# Mutating a minibinder against a bacterial 4'-phosphopantetheinyl transferase domain protein

The target is a bacterial 4'-phosphopantetheinyl transferase domain-containing protein.

Target sequence: MDGSRRELIGLGHDLQLISELEVASSLREPDVFFTRGELRHFESKVSPLESMAGAFAAKEALFKAIPAADETWFWTDAELVHDHHGAPRFRTHGALAGHLARHRLRVSVSLSHSGGFVSAVVMVTGRTSALTRFFDTTNRAVRRVFRRIPADPAGAPQ

Starting binder: MEKEYEFEVYEFADGRILLMGWDKETGKAAAAVSIPASEDDPEEAIERAIEMILEELERKEREQ

The predicted pose of the binder on its target:
């Protein structure tokens, strides 16, 4: 067995007002924010909107929690799934899965609901003993900026 | 025929960016990515993420 110990090296938190997502039709479009599997799961629940808000908050908390994040990731690369007891966990894909594997990171998530809000906490653990870093993400304001960008912005800058 | 997308940028207090792409003709969301906080130039990060989205959307269409 590897003698290395796992340490907490990242922590992310997100608080989501459930009602804010009610009018966001883009969240229900398949393979944009959520996989088809995730969407089917939300629709199977007594409160689909609450379930969706939980997954949304979980992904936000995850993106905050990963140390040395320097890559752009599709939202669907962080798929929220549930075990037989209903406990949430991430199934990761693509560049995100590669990042976690390269850095030997494990992620865990916990969700809580109260008062029309969902709270998600994500913990990241690693095998390196040299790094104990926390990403403090509590009480941060969310800004929304709308900007229209041309469909082919990669045109030669010359 | 010709695919036209519009992009929306949402910036969070910690500097992370949500970039969403929309199919202009159908009005449907087509992709969403998380862009990490940039130390220097968020415009370059947004431009690279747009290219990443467009490449993925082209790939998906070829697989149809």
């Amino acid at each position: 067995m590897d003698g290395s110990r796992r340490e907490l090296i990242g922590l992310g938190h997100d608080l989501q007002l459930i009602s804010e997502l009610e009018v966001a039709s883009s969240l229900r479009e398949p393979d944009v924010f959520f996989t088809r599997g995730e969407l089917r799961h939300f629709e199977s629940k007594v409160s689909p909107l609450e379930s969706m808000a939980g997954a949304f908050a979980a992904k936000e908390a995850l993106f905050k929690a990963i140390p040395a994040a320097d890559e752009t990731w599709f939202w669907t690369d962080a798929e929220l799934v549930h075990d037989h007891h209903g406990a949430p966990r991430f199934r990761t894909h693509g560049a995100l899965a590669g990042h976690l594997a390269r850095h030997r990171l494990r992620v865990s998530v916990s969700l809580s609901h109260s008062g029309g809000f969902v709270s998600a906490v994500v913990m990241v653990t690693g095998r390196t003993s040299a790094l104990t870093r926390f990403f403090d993400t509590t009480n941060r304001a969310v800004r929304r900026v709308f900007r229209r960008i041309p469909a082919d912005p990669a045109g030669a800058p010359q | 025929m010709e695919k036209e997308y519009e992009f929306e940028v949402y910036e969070f207090a910690d500097g992370r960016i949500l970039l969403m792409g929309w199919d202009k003709e159908t009005g449907k969301a087509a992709a969403a990515v998380s862009i990490p906080a940039s130390e220097d130039d968020p415009e370059e990060a947004i431009e690279r993420a747009i290219e990443m989205i467009l490449e993925e959307l082209e790939r998906k269409e070829r697989e149809q």

All structures and mutation effects described here come from computation, and none has been measured in the laboratory.

## The binder's sheet and helix

What do F12K and M52K do, given that binder F12 on the first strand lies against target V142, and M52 on the helix against target T72 and F74? Predicted affinity rises, and this mutant becomes the working design. K12 forms a salt bridge with target E60, while K52 only grazes the target. The binder shifts, bringing its A49 and I53 onto target T72 and F74 and giving up bonds to target R148 and A151. The new charge pair plausibly helps, though neither mutation is tested alone.

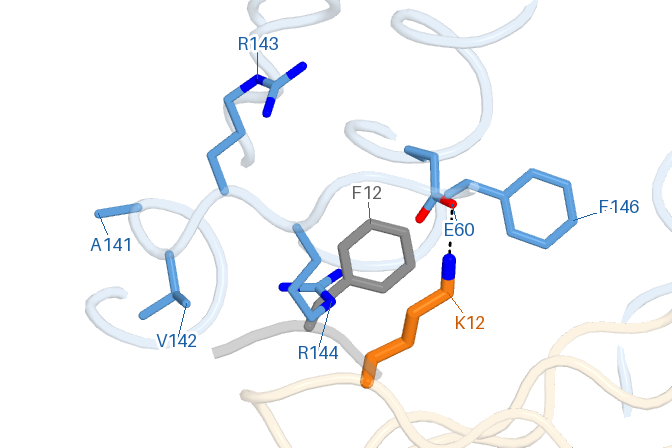
F12K near target E60 and V142, with the old side chain gray, the new one orange and target residues blue. Only one of the repeated predictions is pictured each time, with dashes for its possible hydrogen bonds; the description keeps to bonds found in a majority of the models.

How about M20D, K52Q and E56M? Binder M20, on the second strand, rests on target F33, K52 skims target E71, T72 and F74, and E56 meets target F74. The result is a large predicted loss. M56 still reaches F74, but D20 hardly contacts F33 and Q52 only brushes T72. Placing a carboxylate beside an aromatic ring, where a hydrophobic side chain sat, is a likely cost.

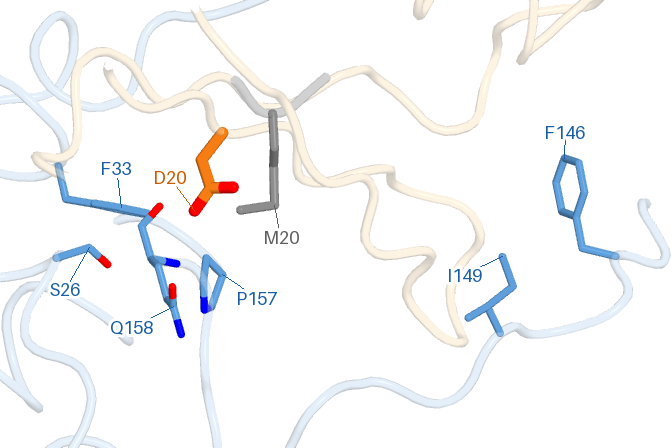
M20D, with target S26 and F33 among the surrounding residues.

What if binder M20, next to target F33, takes M20V while V33F changes the third-strand valine lying along target T72, W73 and F74? Predicted affinity falls sharply. No reliable complex is modelled, so the new contacts are unknown. Valine may be too short at position 20, or phenylalanine too bulky where the two chains run close together.

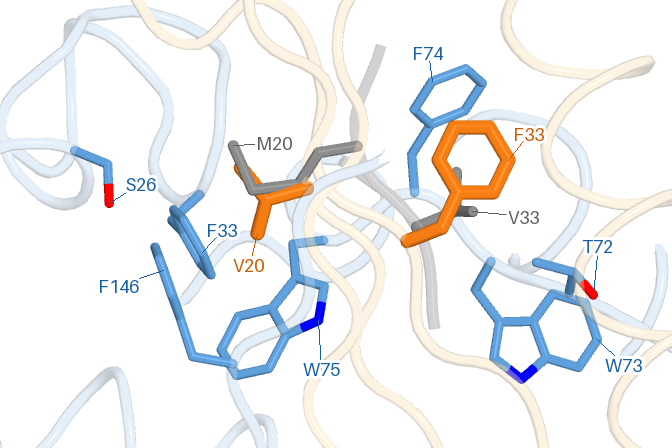
V33F and M20V beside target F33 and T72 to W75.

What comes of R16Q, A29H and S34K? Binder R16 pairs with target E60 and lies against F63 and K64. Binder A29 touches target S26 and V32, while S34 touches target F63 and shares a backbone hydrogen bond with W73. The predicted effect is strongly negative, and the binder cannot be placed with confidence. Two small residues grow at once, so crowding is a reasonable guess.

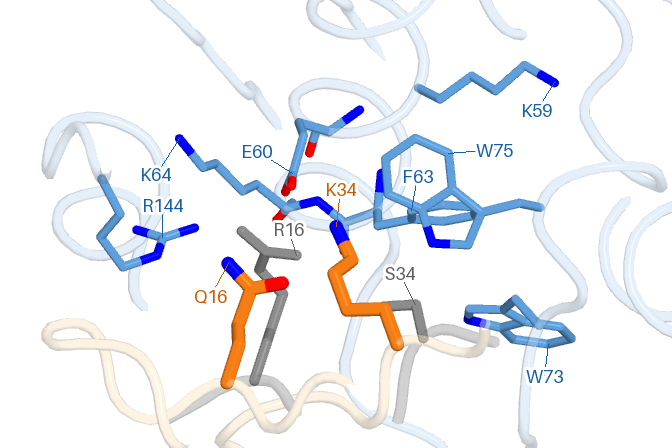
S34K and R16Q laid onto the earlier pose, near target E60, F63, K64 and W73.

How does the design respond to A32F with R48N? Binder A32 nestles among target V32, F33 and W75 and bonds to the W75 backbone, whereas binder R48 scarcely reaches target D70. Predicted affinity falls a long way, with no dependable pose. A32F is the likelier cause, since a ring in a space fitted by a methyl group could force the paired backbones apart.

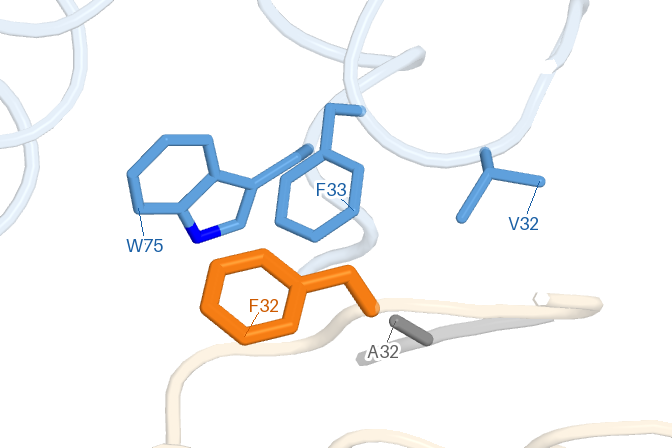
A32F among target V32, F33 and W75.

## Around target E60 and the aromatic patch

What happens with Y10H, K12E and W22Y, where binder Y10 touches target I149, K12 pairs with target E60 and W22 touches target S26? This mutant shows a predicted loss. H10 and Y22 find no lasting partner, E12 sits near the like-charged E60, and binder R16 loses its own bridge to E60. Repulsion probably contributes, alongside the lost packing.

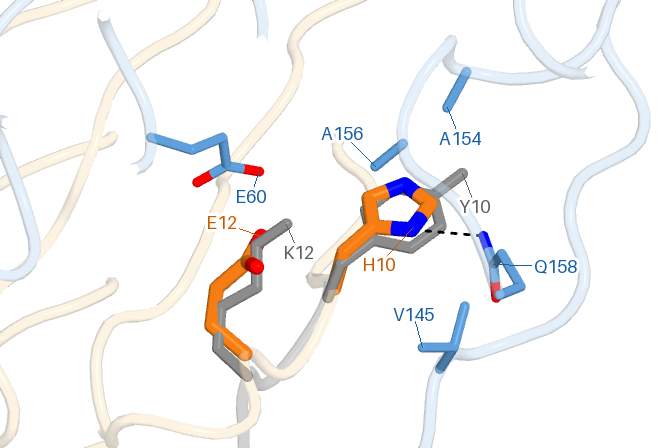
Y10H and K12E with target E60 and V145, the old binder laid onto the new pose.

And K12W with R16Q, which replace both binder residues bridging to target E60? There is a large predicted loss. W12 lies against target R148 instead, and Q16 hydrogen-bonds to the backbone of target F63. These contacts apparently cannot make up for leaving E60 without either positive partner. The shift also brings binder E39 near the like-charged target D70.

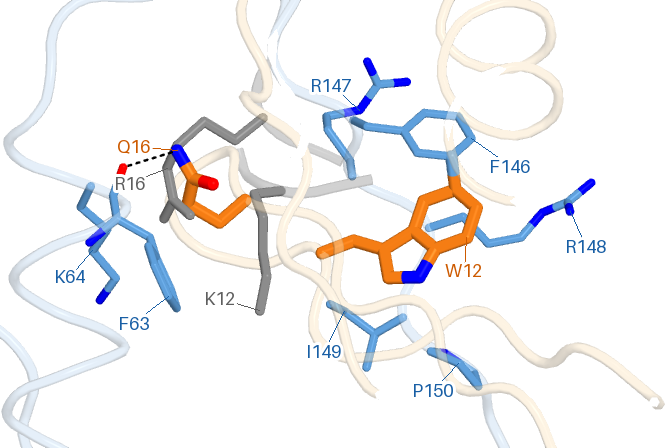
K12W and R16Q with target F63, K64 and R148.

What is the effect of M20F, A32V and R48N? Binder M20 and A32 both touch target F33, A32 also meets target V32 and W75, and R48 grazes target D70. Predicted affinity falls steeply, and no trustworthy arrangement emerges. Positions 20 and 32 stay hydrophobic but both grow, which suggests that this patch cares about size as well as chemistry.

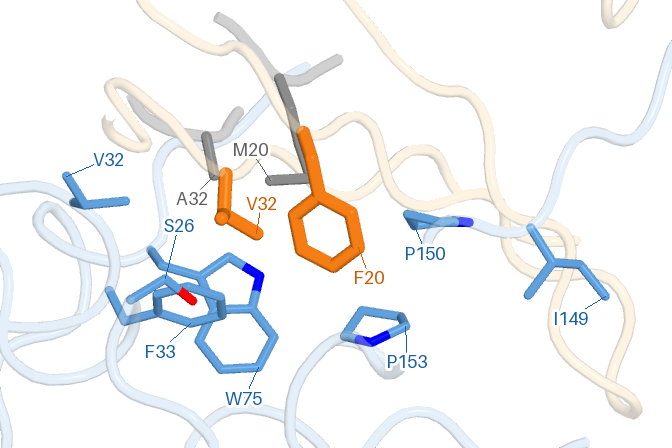
A32V and M20F around target V32, F33 and W75.

How do A13K and I53V fare, when binder A13 sits in a loop with no stable target contact and I53 leans on target F74? The predicted effect is negative. The binder moves, yet K13 also lacks a partner and V53 still meets F74, so the contacts do not explain the result.

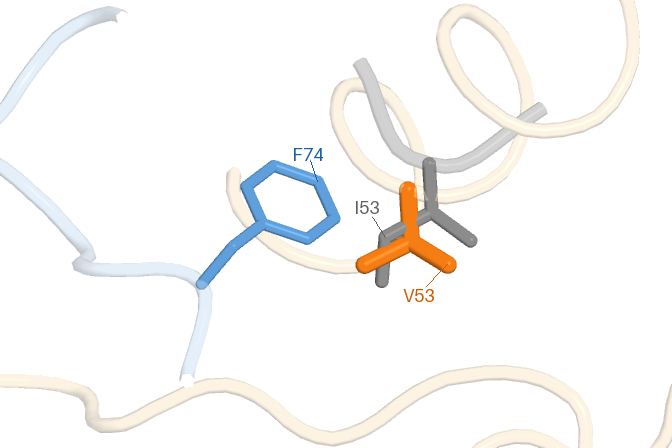
I53V next to target F74.

What follows from M20I and S34N, with binder M20 on target F33, and S34 against target F63 and bonded to the W73 backbone? The pair brings a predicted gain, and both mutations enter the working design. I20 and N34 keep those same contacts. In the adjusted pose, binder P36 gains target A69 and D70 and K52 settles on target T72, while I53 draws away from F74. A better overall fit may be responsible, but the credit cannot be divided.

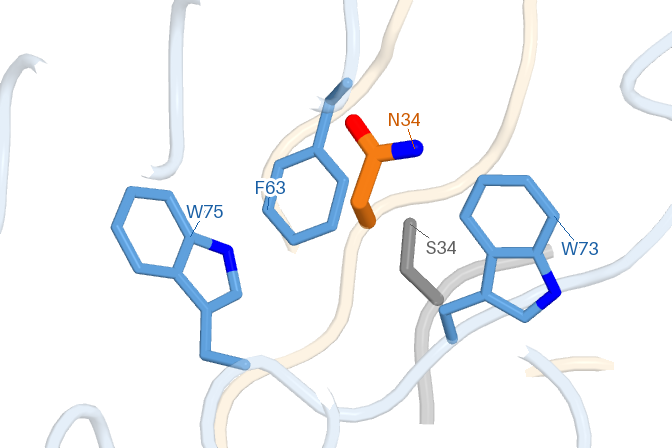
S34N beside target F63, W73 and W75.

What about two charge reversals, E4R and R16D? Binder E4 lightly contacts target R147 and R148, while R16 bridges to target E60 and lies by F63 and the positive K64. Predicted affinity is about unchanged, and the mutant is not kept. D16 only brushes F63, but R4 makes a backbone hydrogen bond to target D152, and binder K3 and Y5 engage target A151. Either these contacts offset a loss, or R16 adds little while K12 is available to E60.

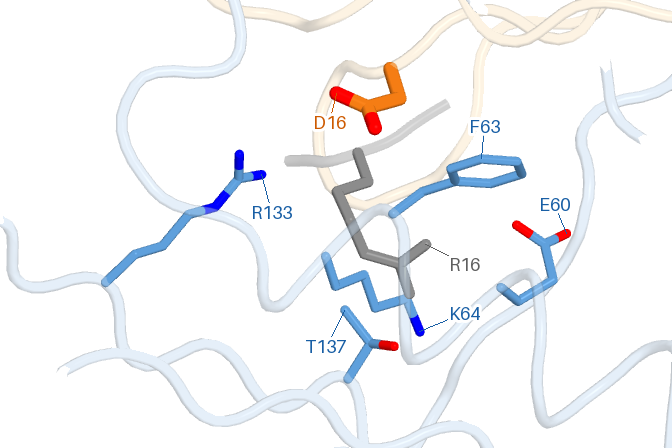
R16D near target E60, F63 and K64.

Where do E8M and N34D lead, when binder E8 has a salt bridge with target R144, and N34 touches target F63 and pairs with the W73 backbone? They lead to a large predicted loss and an uncertain placement. Removing the salt bridge could matter, but so could putting a negative charge against F63, in the neighborhood of target E60.

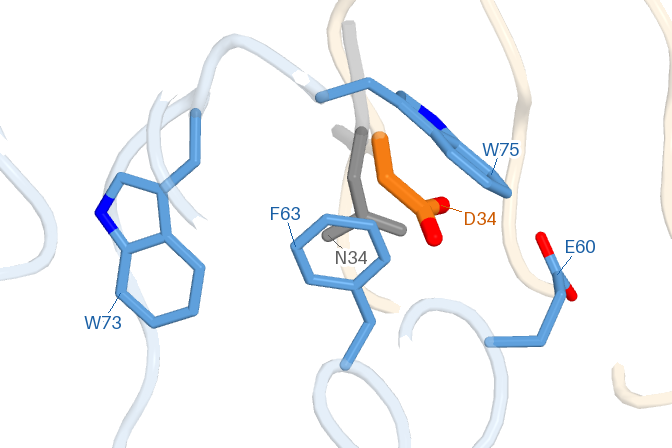
N34D laid onto the earlier pose, with target E60, F63, W73 and W75.

What do F7D and A32L bring? Binder F7 has only glancing contact with target R144, V145 and R147, while A32 sits against target V32, F33 and W75. The predicted effect is heavily negative, leaving no credible pose to inspect. Leucine joins phenylalanine and valine in hinting that position 32 has no spare room, although F7D might also unsettle the binder's own sheet.

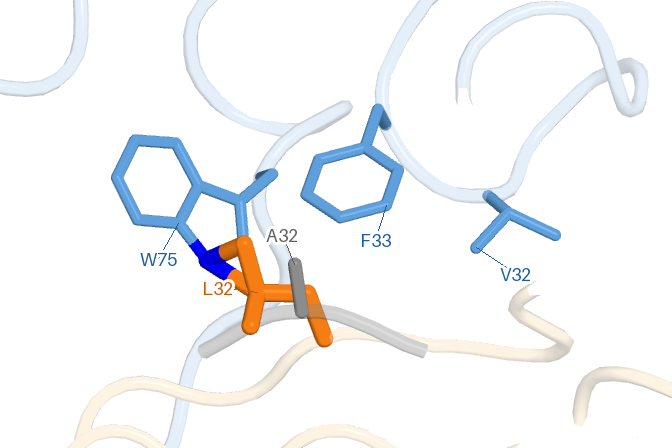
A32L with target V32, F33 and W75.

## The binder's loops and the surface facing target F74

How does a mutant with D14N and I53Y behave, given that binder D14 touches target T137 and I53 now just skims target F74? Its predicted affinity falls greatly. N14 grazes target F63 and K64, and Y53 holds no contact. Binder R16 leaves target E60 and F63 for A69 and W73. That rearrangement may be the cost, though which mutation drives it is unclear.

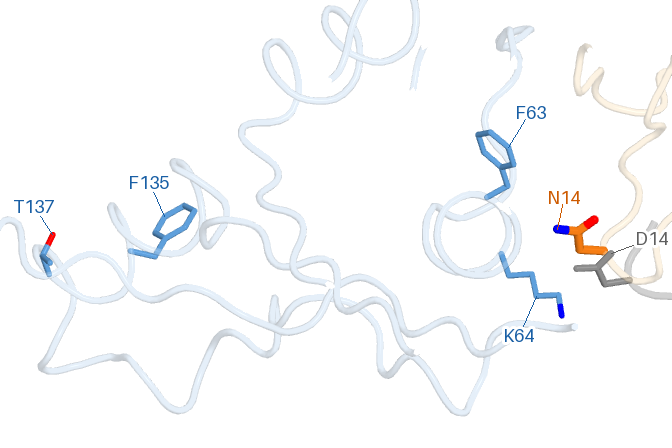
D14N with target F63, K64, F135 and T137.

What if E8T, A49G and E56Y come together? Binder E8 pairs with target R144, and on the helix A49 touches target T72 and E56 target F74. Predicted affinity rises, and the working design takes all three. T8 and G49 have no lasting contacts, Y56 lies on F74, and binder K52 hydrogen-bonds to the T72 backbone in this pose. Tyrosine plausibly suits the F74 ring better than glutamate does, though its share is not isolated. The bridge to R144 appears dispensable.

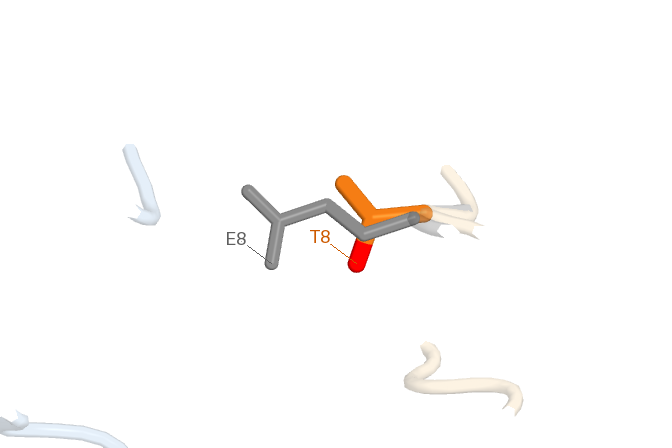
E8T, with the old binder laid onto the new pose and no target residue near enough to draw.

What results from A13W and A31L, where binder A13 has no regular partner and A31, on the third strand, lightly meets target V32 and F74? A large predicted loss results. W13 still has no partner. L31 presses on F74, while binder K52 loses both that ring and its hydrogen bond to target T72. The leucine may gain its contact by displacing the helix.

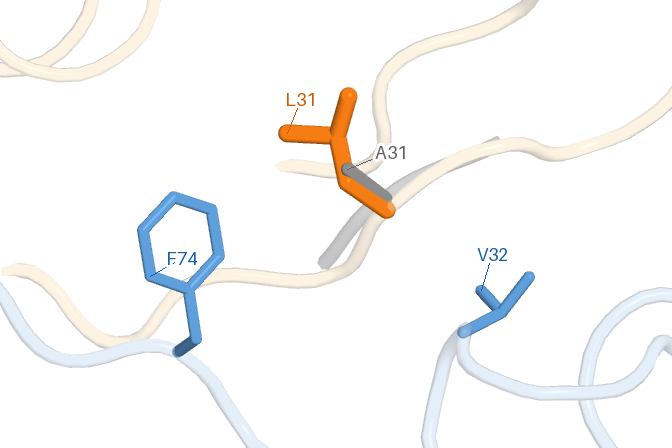
A31L beside target V32 and F74.

How do E43F and K52I compare with the working design, in which binder E43 brushes target R147, and K52 lies on target T72 and F74 and bonds to the T72 backbone? The predicted effect is roughly neutral, and neither mutation is carried forward. F43 makes no stable contact, and I52 keeps the packing without the hydrogen bond. Nonpolar contact may therefore be enough at position 52.

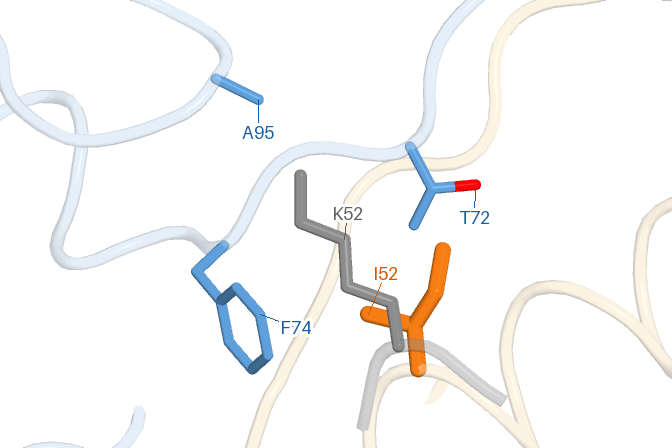
K52I with target T72, F74 and A95.

What happens under L18R, V33F and K52E? Binder L18 lies on target F33 and W75, V33 along target T72 to F74, and K52 on target T72 and F74. Predicted affinity falls far, and the complex has no well-defined structure. Burying arginine in an aromatic patch would probably be costly, and V33F again accompanies a large predicted loss, but any of the three could contribute.

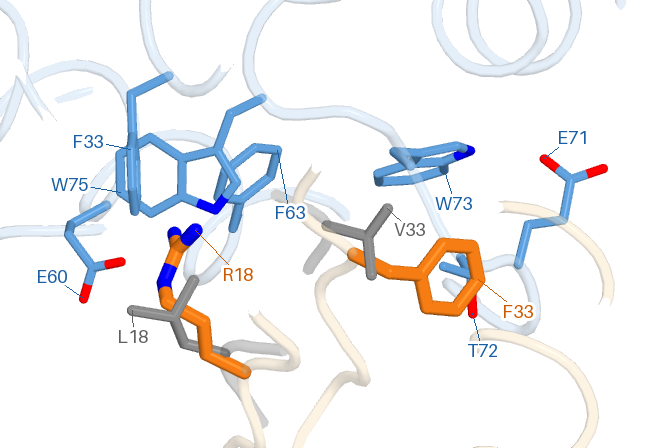
L18R and V33F laid onto the earlier pose, near target F33, T72, W73 and W75.

And A29M, D40E and Y56F, with binder A29 against target S26 and V32, D40 lacking a consistent contact, and Y56 on target F74? The predicted loss is large, and no pose is reliable. D40E and Y56F are conservative, so suspicion falls on the longer side chain at position 29. That agrees with the A29H mutant, though it remains an inference.

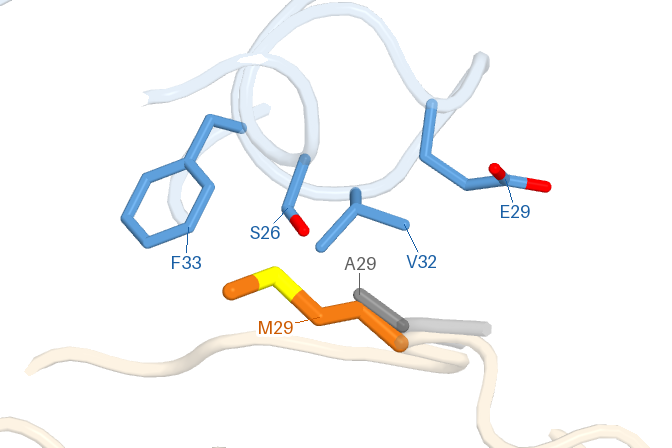
A29M near target S26, E29, V32 and F33.

## The whole interface

The best design carries E8T, F12K, M20I, S34N, A49G, M52K and E56Y. It shows a large predicted gain over the start, and its interface is modelled with confidence.

Its sequence: MEKEYEFTVYEKADGRILLIGWDKETGKAAAAVNIPASEDDPEEAIERGIEKILEYLERKEREQ

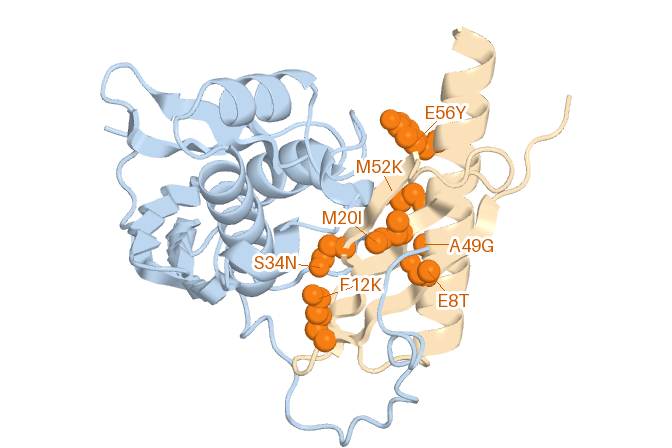
The final complex, with the target pale blue, the binder pale orange and side chains that differ from the start as orange spheres.

What does this target want from a binder? The predictions favor a strand that pairs its backbone with target W73 and W75, through binder positions 34 and 32. Its side chains are best kept compact: alanine at 32, valine at 33 and a neutral asparagine or serine at 34, with alanine at 29 in the preceding loop. Binder I35 and P36 extend this contact over target A69 to T72.

Beside the strand, the predictions favor medium-sized hydrophobic residues against target F33, namely leucine at binder position 18 and isoleucine or methionine at 20. They also favor a positive partner for target E60, with binder K12 apparently more important than R16. On the helix, lysine or isoleucine at 52 covers target T72 and F74, and tyrosine at 56 adds a ring against F74.

The predictions disfavor extra bulk at binder positions 29 and 31 to 33, charges at 18, 20 or 34, and an acid at 12. Because every mutant combines several mutations, these preferences are inferred from patterns, and they are firmest where different mutants agree, as at position 32.